# Mutating a minibinder against a PRC-barrel protein

The target was a PRC-barrel domain-containing protein from Phyllobacteriaceae.

Target sequence: MKSMSLVLAAAALASLSNVASAQTSTWVEVDDKTMVAPFNVDADRLEDMDVHNAAGQKIGEIEDVIGTDRAAATALVVDFDDQAGFGDRDDIIVPIERFSLDGVKLVLKDDAATVAAYEVYKD

Starting binder sequence: DFRRFIRLLPDAPLRRFLERLVGLPDADIRAELRGLSRAERARLRERLKFAIRFAKREYAAREAAEGDAAYREYLAFKRFVRRIAYFLKRQ

Modelled complex:
């Protein structure tokens, strides 16, 4: 009967609150031709970009450019590659200030531990 | 309402595939995806991303004449395609 304690512990851990999001769904897509001020490119151009880490390795790609209105980008939706160490998860909202544009590459400053705390994107 | 964006897709095999999925319950969509190899799933996922970007450009071209109706139609198309992509990712 050794497994009963382990099952109860696992069940208790599984039942701990997963606070998915305390915020309302306020995100909207930014229009394609909206200039994204930090990078001086339009949103359409960002949507085609891969995301790299500081070491230059591809870790994912941009799925969408979002904000609180269609005219001002404040975050990027990232689909991380399954082998990049960020988990094979849903798309993640990453604040736009966590990226830099290095020529034609978007570089994400945050590591996987930091990204684990970010909000999951829901349409 | 979003079938217009499916019909406008330049990718004919994808257009026919998406036309088959319109109106299907989730179980039937999952069944259509179940037989795909890893390579086929990756290719389909890229084609679905193209479809969303294509539809976004199409609604933007129509917004002056159609206003929010084109945008809402695009959002419905995007939601449909992203639902398929979600099931594809969970295989």

All structures and binding effects described here were computed, not measured in a laboratory.

## Candidate 1: E63R

The thing to know about E63R is that it strengthened the predicted interaction with the target. In helix 4 of the binder, E63 had formed a salt bridge with target R70. The arginine paired with target D31 instead and lay against R70 despite their like charges.

Elsewhere, binder R82 gained a salt bridge to the target's own E63, and binder E46 lost an unfavorable approach to target E61. Binder R45 gave up its bridge to target D79, and binder Y71 its packing against R70. The gain may therefore reflect a wider adjustment along this acidic surface. E63R became the reference.

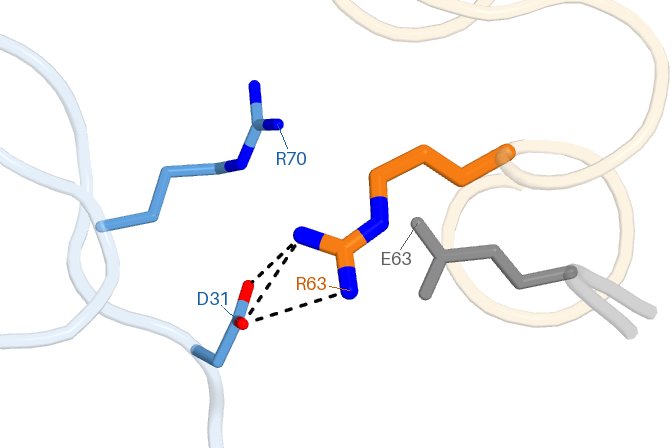
E63R with target D31 and R70, showing the old side chain in gray, the new one in orange and target residues in blue. These views use one predicted model apiece and draw its polar contacts as dashes; the text counts only contacts that most of the models share.

## Candidate 2: R53K

In predicted binding, the R53K variant was essentially unchanged from the reference. Arginine at this helix 4 position formed a salt bridge with target D48, and lysine made the same pairing. Either basic group apparently served, and the reference kept R53.

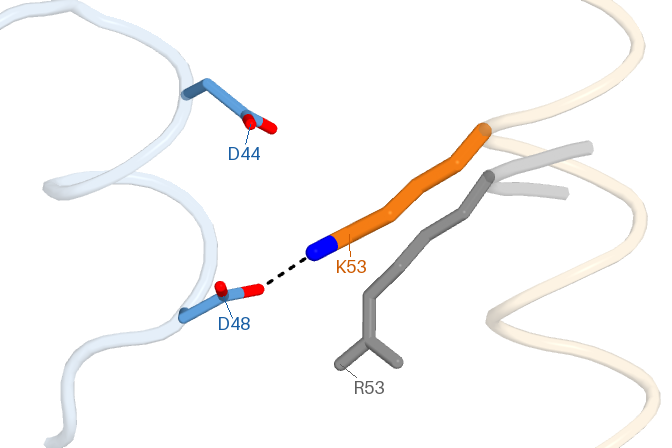
R53K with target D44 and D48.

## Candidate 3: Y74F

With Y74F, the binder was expected to bind less strongly. Y74, in helix 5, rested against target E29 and hydrogen-bonded to it. Phenylalanine keeps the ring but lacks the hydroxyl, and the variant could not be placed reliably on the target. That suggested the hydrogen bond mattered, and the tyrosine stayed.

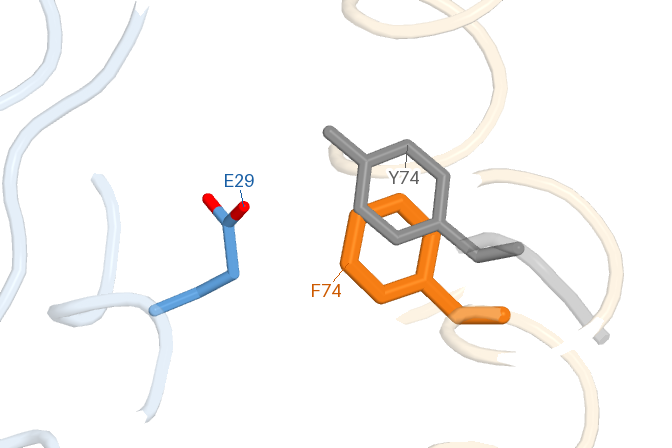
Y74F with target E29.

## Candidate 4: Y71I

The computed effect of Y71I was to reduce target engagement. In the reference, this helix 5 tyrosine hydrogen-bonded to the backbone of target E29. Isoleucine is shorter and has no polar group to offer, which probably accounted for the loss, although the variant's position on the target was uncertain. It was set aside.

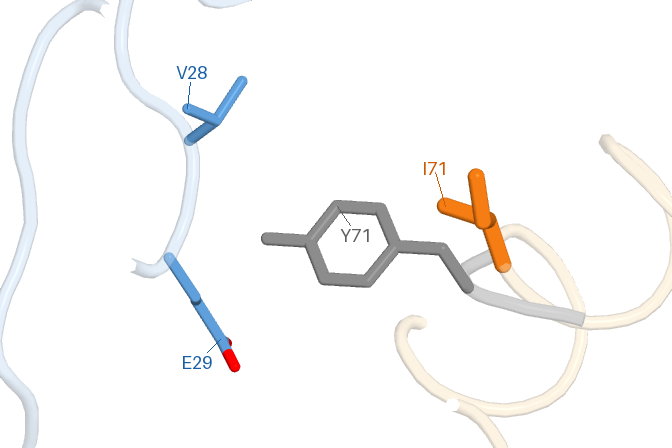
Y71I with target V28 and E29.

## Candidate 5: L75A

L75A greatly weakened the predicted interaction. L75, also in helix 5, only grazed target E29, and the alanine variant gave no dependable model of the complex. So slight a contact does not explain so large a loss. The leucine may have supported neighboring side chains or the binder's own fold, and it was retained.

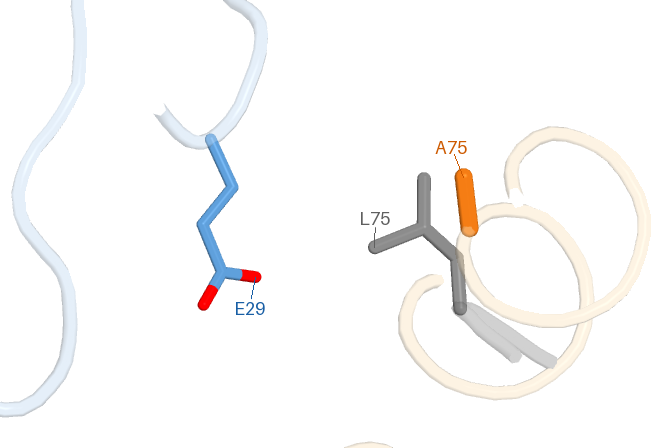
L75A with target E29.

## Candidate 6: K78R

As for modelled binding, the K78R variant was impaired. From helix 5, K78 formed salt bridges with target E29 and D64. Arginine preserved the charge, yet the binder no longer docked convincingly. Its broad, flat guanidinium group may have fitted between these carboxylates less well than the compact amine of lysine. The reference stood.

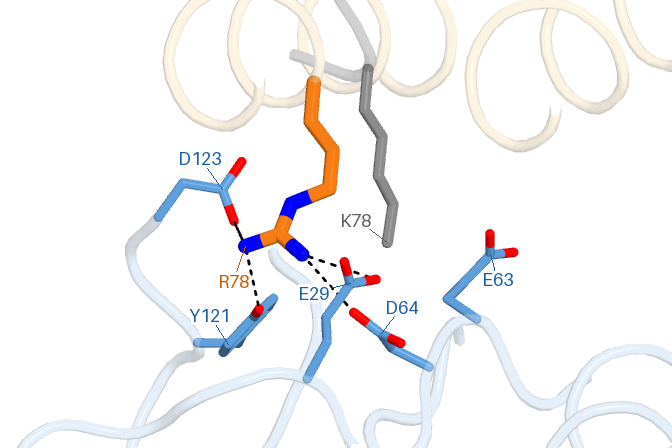
K78R with target E29, E63, D64, Y121 and D123.

## Candidate 7: R82V

Once R82V was introduced, the binder was predicted to bind far less strongly. R82 extended from helix 5 along target E63 and formed salt bridges with target E63, D64 and D91. Valine has neither the reach nor the charge for that acidic cluster, and it is also a poorer helix former. No trustworthy binding arrangement emerged, and R82 was kept.

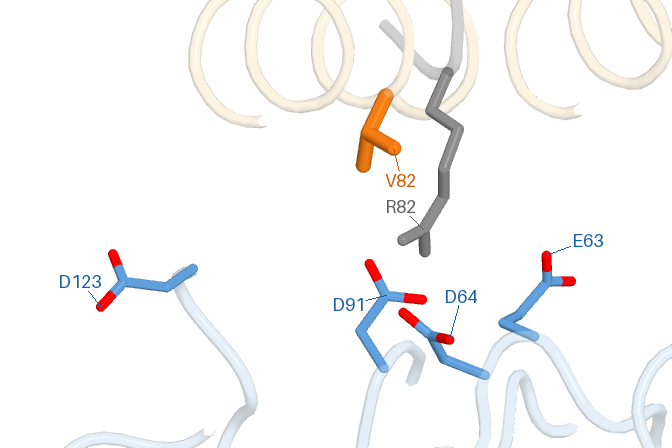
R82V with target E63, D64, D91 and D123.

## Candidate 8: K56Y

Under K56Y, computed target engagement fell far below that of the reference. K56, in helix 4, lay against target D32 and paired with target E29, D32 and E47. A bulky, neutral tyrosine could not offset those gathered negative charges, which probably explains why the complex became uncertain. The mutation was dropped.

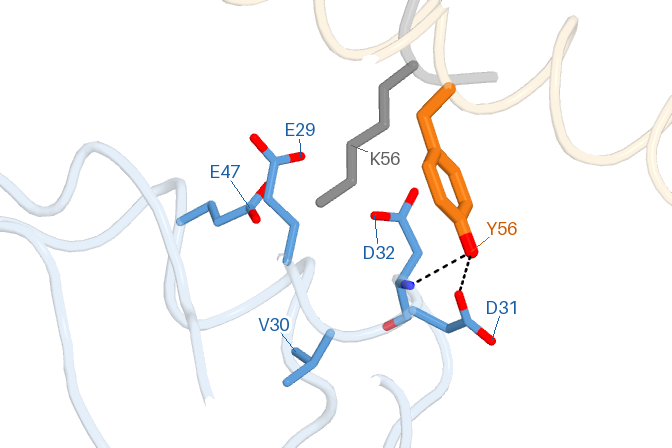
K56Y with target E29, V30, D31, D32 and E47.

## Candidate 9: K78M

The main point about K78M is that it sharply weakened the predicted interaction. Methionine resembles lysine in length and flexibility but cannot make its salt bridges to target E29 and D64, and the variant had no well-defined placement. The loss exceeded that with arginine, suggesting that charge mattered most here and shape came next. K78 remained.

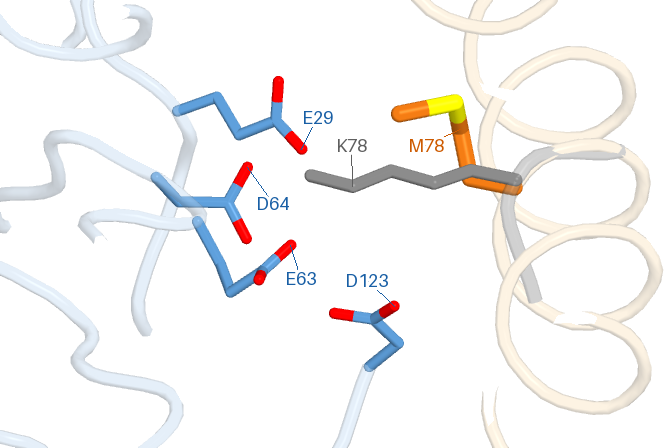
K78M, with the variant laid onto the earlier design's pose, beside target E29, E63, D64 and D123.

## Candidate 10: R53H

For the R53H variant, predicted binding was about the same as for the reference. The arginine's salt bridge to target D48 gave way to hydrogen bonds from histidine to target E47 and D48, with the ring leaning on E47. Histidine is usually neutral, so polar contacts seemed able to stand in for a full charge here. The reference was left as it was.

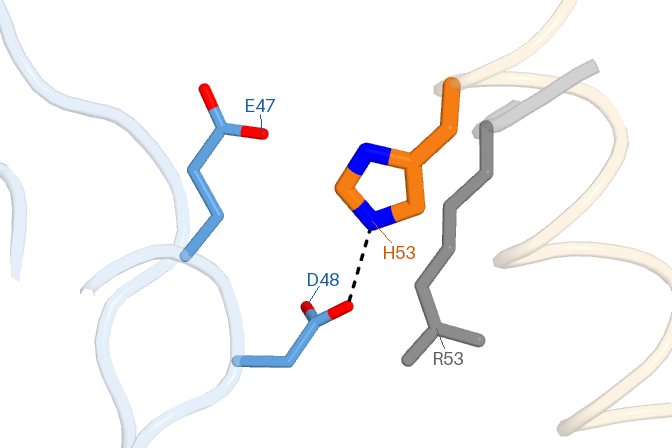
R53H with target E47 and D48.

## Candidate 11: A60Q

Given A60Q, the binder was expected to bind much more strongly. The alanine in helix 4 had made no consistent contact with the target. Glutamine reached the target loop at D32, settled against that residue and hydrogen-bonded to both its side chain and its backbone. Binder R45 also regained its salt bridge to target D79.

An amide can donate and accept hydrogen bonds, which probably suited a loop offering both a carboxylate and exposed backbone. A60Q joined E63R in the new reference.

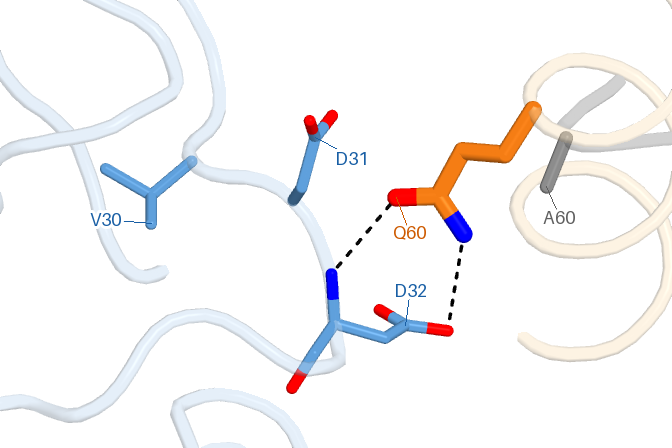
A60Q with target V30, D31 and D32.

## Candidate 12: Q60R

The effect of Q60R on modelled target engagement was a large reduction. It removed the glutamine that fitted against target D32 and hydrogen-bonded to it, and the resulting complex could not be modelled with confidence. A positive charge might look attractive beside an aspartate, but arginine is longer and cannot accept hydrogen bonds as an amide does. Fit seemed to outweigh charge, and Q60 stayed.

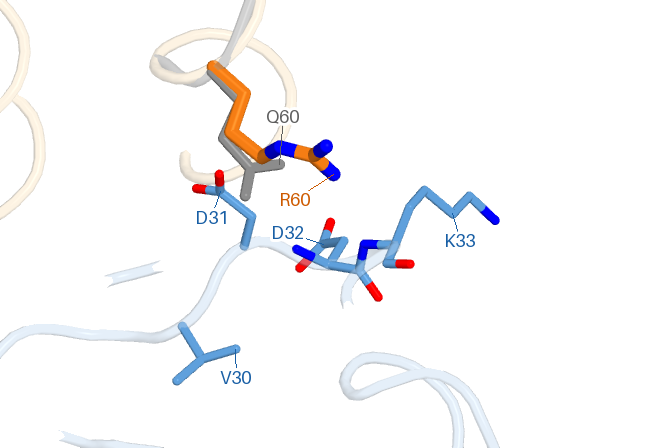
Q60R, with the variant laid onto the earlier design's pose, beside target V30, D31, D32 and K33.

## Candidate 13: K56E

K56E severely weakened the predicted interaction. Besides its salt bridges to target E29, D32 and E47, the lysine donated a hydrogen bond to the backbone of target V30. Glutamate would put a negative charge among those acids, and the variant found no reliable docking position. Together with the tyrosine result, this pointed to a need for positive charge, so K56 was retained.

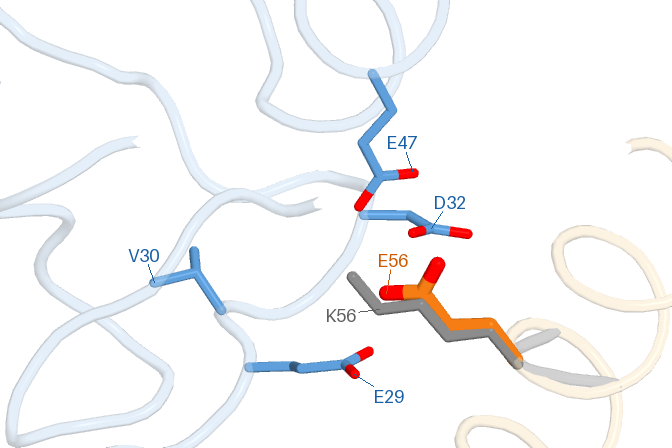
K56E, with the variant laid onto the earlier design's pose, beside target E29, V30, D32 and E47.

## Candidate 14: K49V

In terms of computed binding, the K49V variant was impaired. K49, in helix 4, had formed a salt bridge with target E61, whereas valine made no lasting contact. Binder R45 also lost its bridges to target E61 and D79, and binder R79 lost a hydrogen bond to the backbone of target D123. The cost thus seemed to extend beyond the lysine's own pairing, and the mutation was not kept.

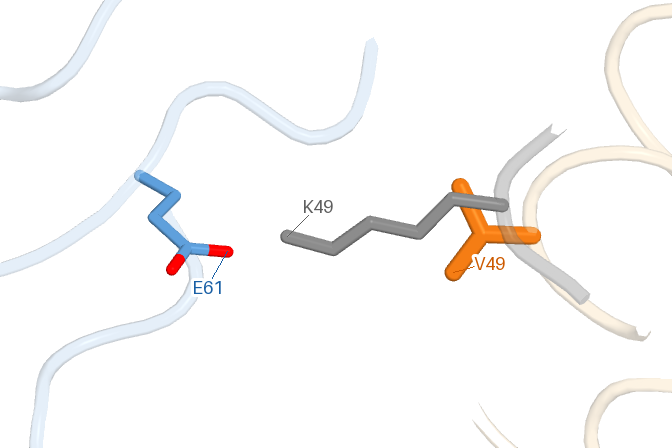
K49V with target E61.

## Candidate 15: K78L

Carrying K78L, the binder was predicted to bind much less strongly. In this reference, K78 paired with target D123 as well as E29 and D64. Leucine favors helices but offers carboxylates no compensating charge, and the variant's placement was doubtful. As with methionine, a hydrophobic side chain appeared ill suited to this acidic site. The lysine stayed.

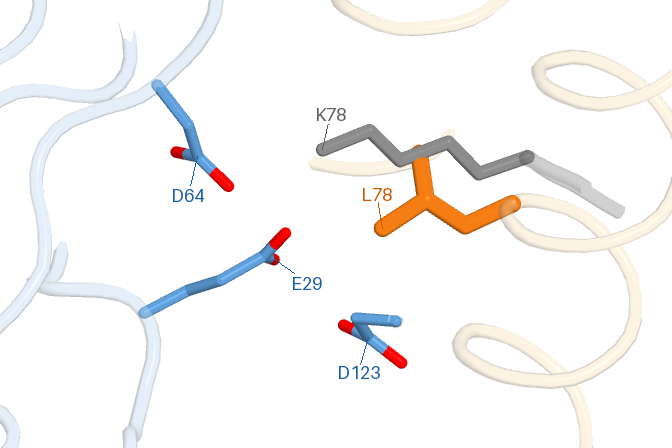
K78L with target E29, D64 and D123.

## Candidate 16: Y74T

With Y74T, computed target engagement was greatly reduced. Threonine has a hydroxyl, but on a side chain probably too short to reproduce the tyrosine's hydrogen bond or packing with target E29. No convincing complex was obtained. The loss was larger than with phenylalanine, suggesting that both the ring and the hydroxyl at its tip contributed. Y74 was kept.

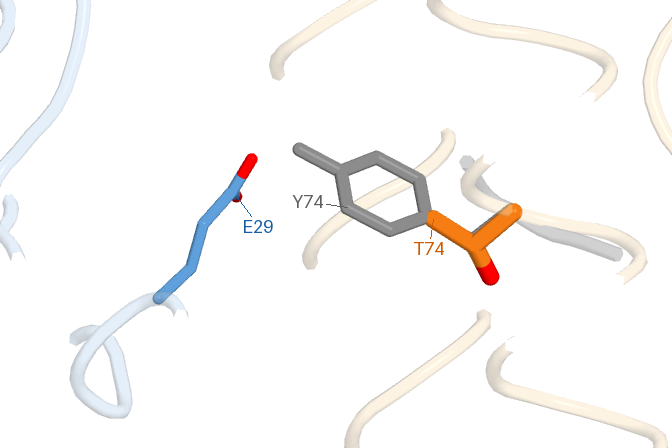
Y74T, with the variant laid onto the earlier design's pose, beside target E29.

## Candidate 17: R63K

What stood out about R63K was how much it weakened the predicted interaction. Lysine kept the salt bridge to target D31 but lost the arginine's packing against target R70. Elsewhere, binder K56 no longer lay against target D32, and binder K89 lost a bridge to target D82.

Guanidinium groups can stack despite their like charges, which may have given arginine an advantage beside R70. Even so, the contacts only partly explain a loss this large. R63 remained in the reference.

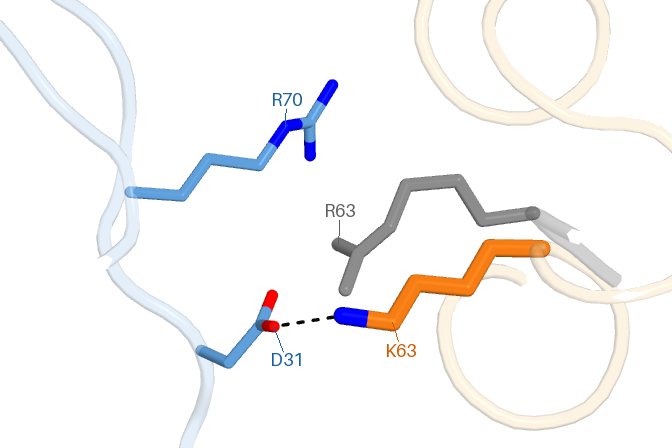
R63K with target D31 and R70.

## Candidate 18: Y86K

As far as predicted binding went, the Y86K variant was improved. The tyrosine in helix 5 had made no persistent target contact, while lysine ran alongside target D90 and formed a salt bridge with target D91. Binder R82 gained a bridge to target D79, and binder R90 engaged target D90 and the backbone of target D88.

In exchange, binder R45 lost its bridges to target E61 and D79, and binder K89 lost its bridge to D79. On balance, a flexible cation seemed to suit this aspartate-rich patch better than an unengaged ring. Y86K was carried forward.

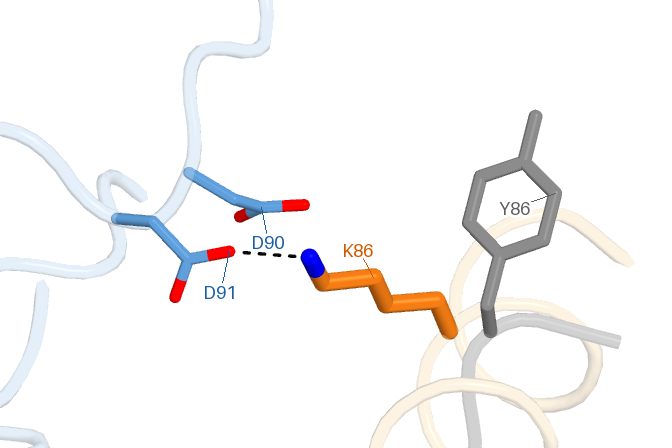
Y86K with target D90 and D91.

## The best design and what the target wants

The best design combined A60Q, E63R and Y86K. It was predicted to bind far better than the starting binder, and its interface was modelled with confidence.

Final binder sequence: DFRRFIRLLPDAPLRRFLERLVGLPDADIRAELRGLSRAERARLRERLKFAIRFAKREYQARRAAEGDAAYREYLAFKRFVRRIAKFLKRQ

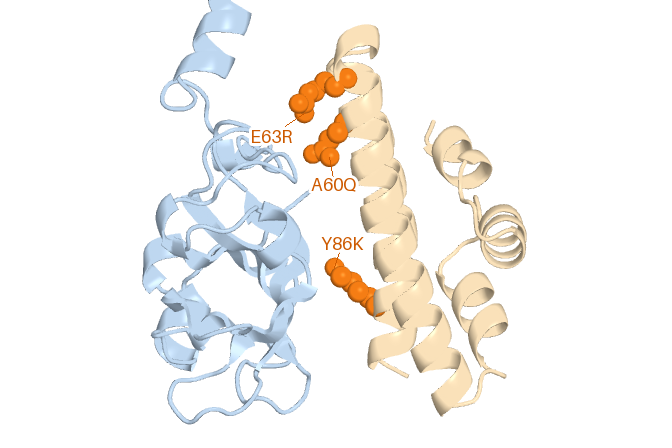
The whole final complex, with the target in pale blue, the binder in pale orange and the side chains that differ from the start as orange spheres.

The predictions favored a largely basic binder face, built from helices 4 and 5 and matched to the target's acidic strands and loops. On helix 4, they favored lysine at 49 for target E61, and lysine at 56 among target E29, D32 and E47. Position 60 did best with glutamine against target D32, and position 63 with arginine beside target D31 and R70. Position 53 was more forgiving, accepting arginine, lysine or histidine near target D48.

On helix 5, the predictions favored tyrosines at 71 and 74 for hydrogen bonding to target E29, and leucine at 75, which touched target D123 in the final model. They also favored lysine at 78 for target E29 and D64, arginine at 82 for target E63, D79 and D91, and lysine at 86 for target D90 and D91. Binder Y59, K89 and R90 made further contacts but were never varied.

The changes to avoid, by these predictions, were removing the positive charge at 49, 56, 78 or 82, stripping the hydroxyl or ring from the interface tyrosines, and trimming L75. Charge alone was not enough, since arginine at 60 or 78 and lysine at 63 all lowered predicted binding. The largest computed gain came from a neutral amide that reached the target where alanine had not.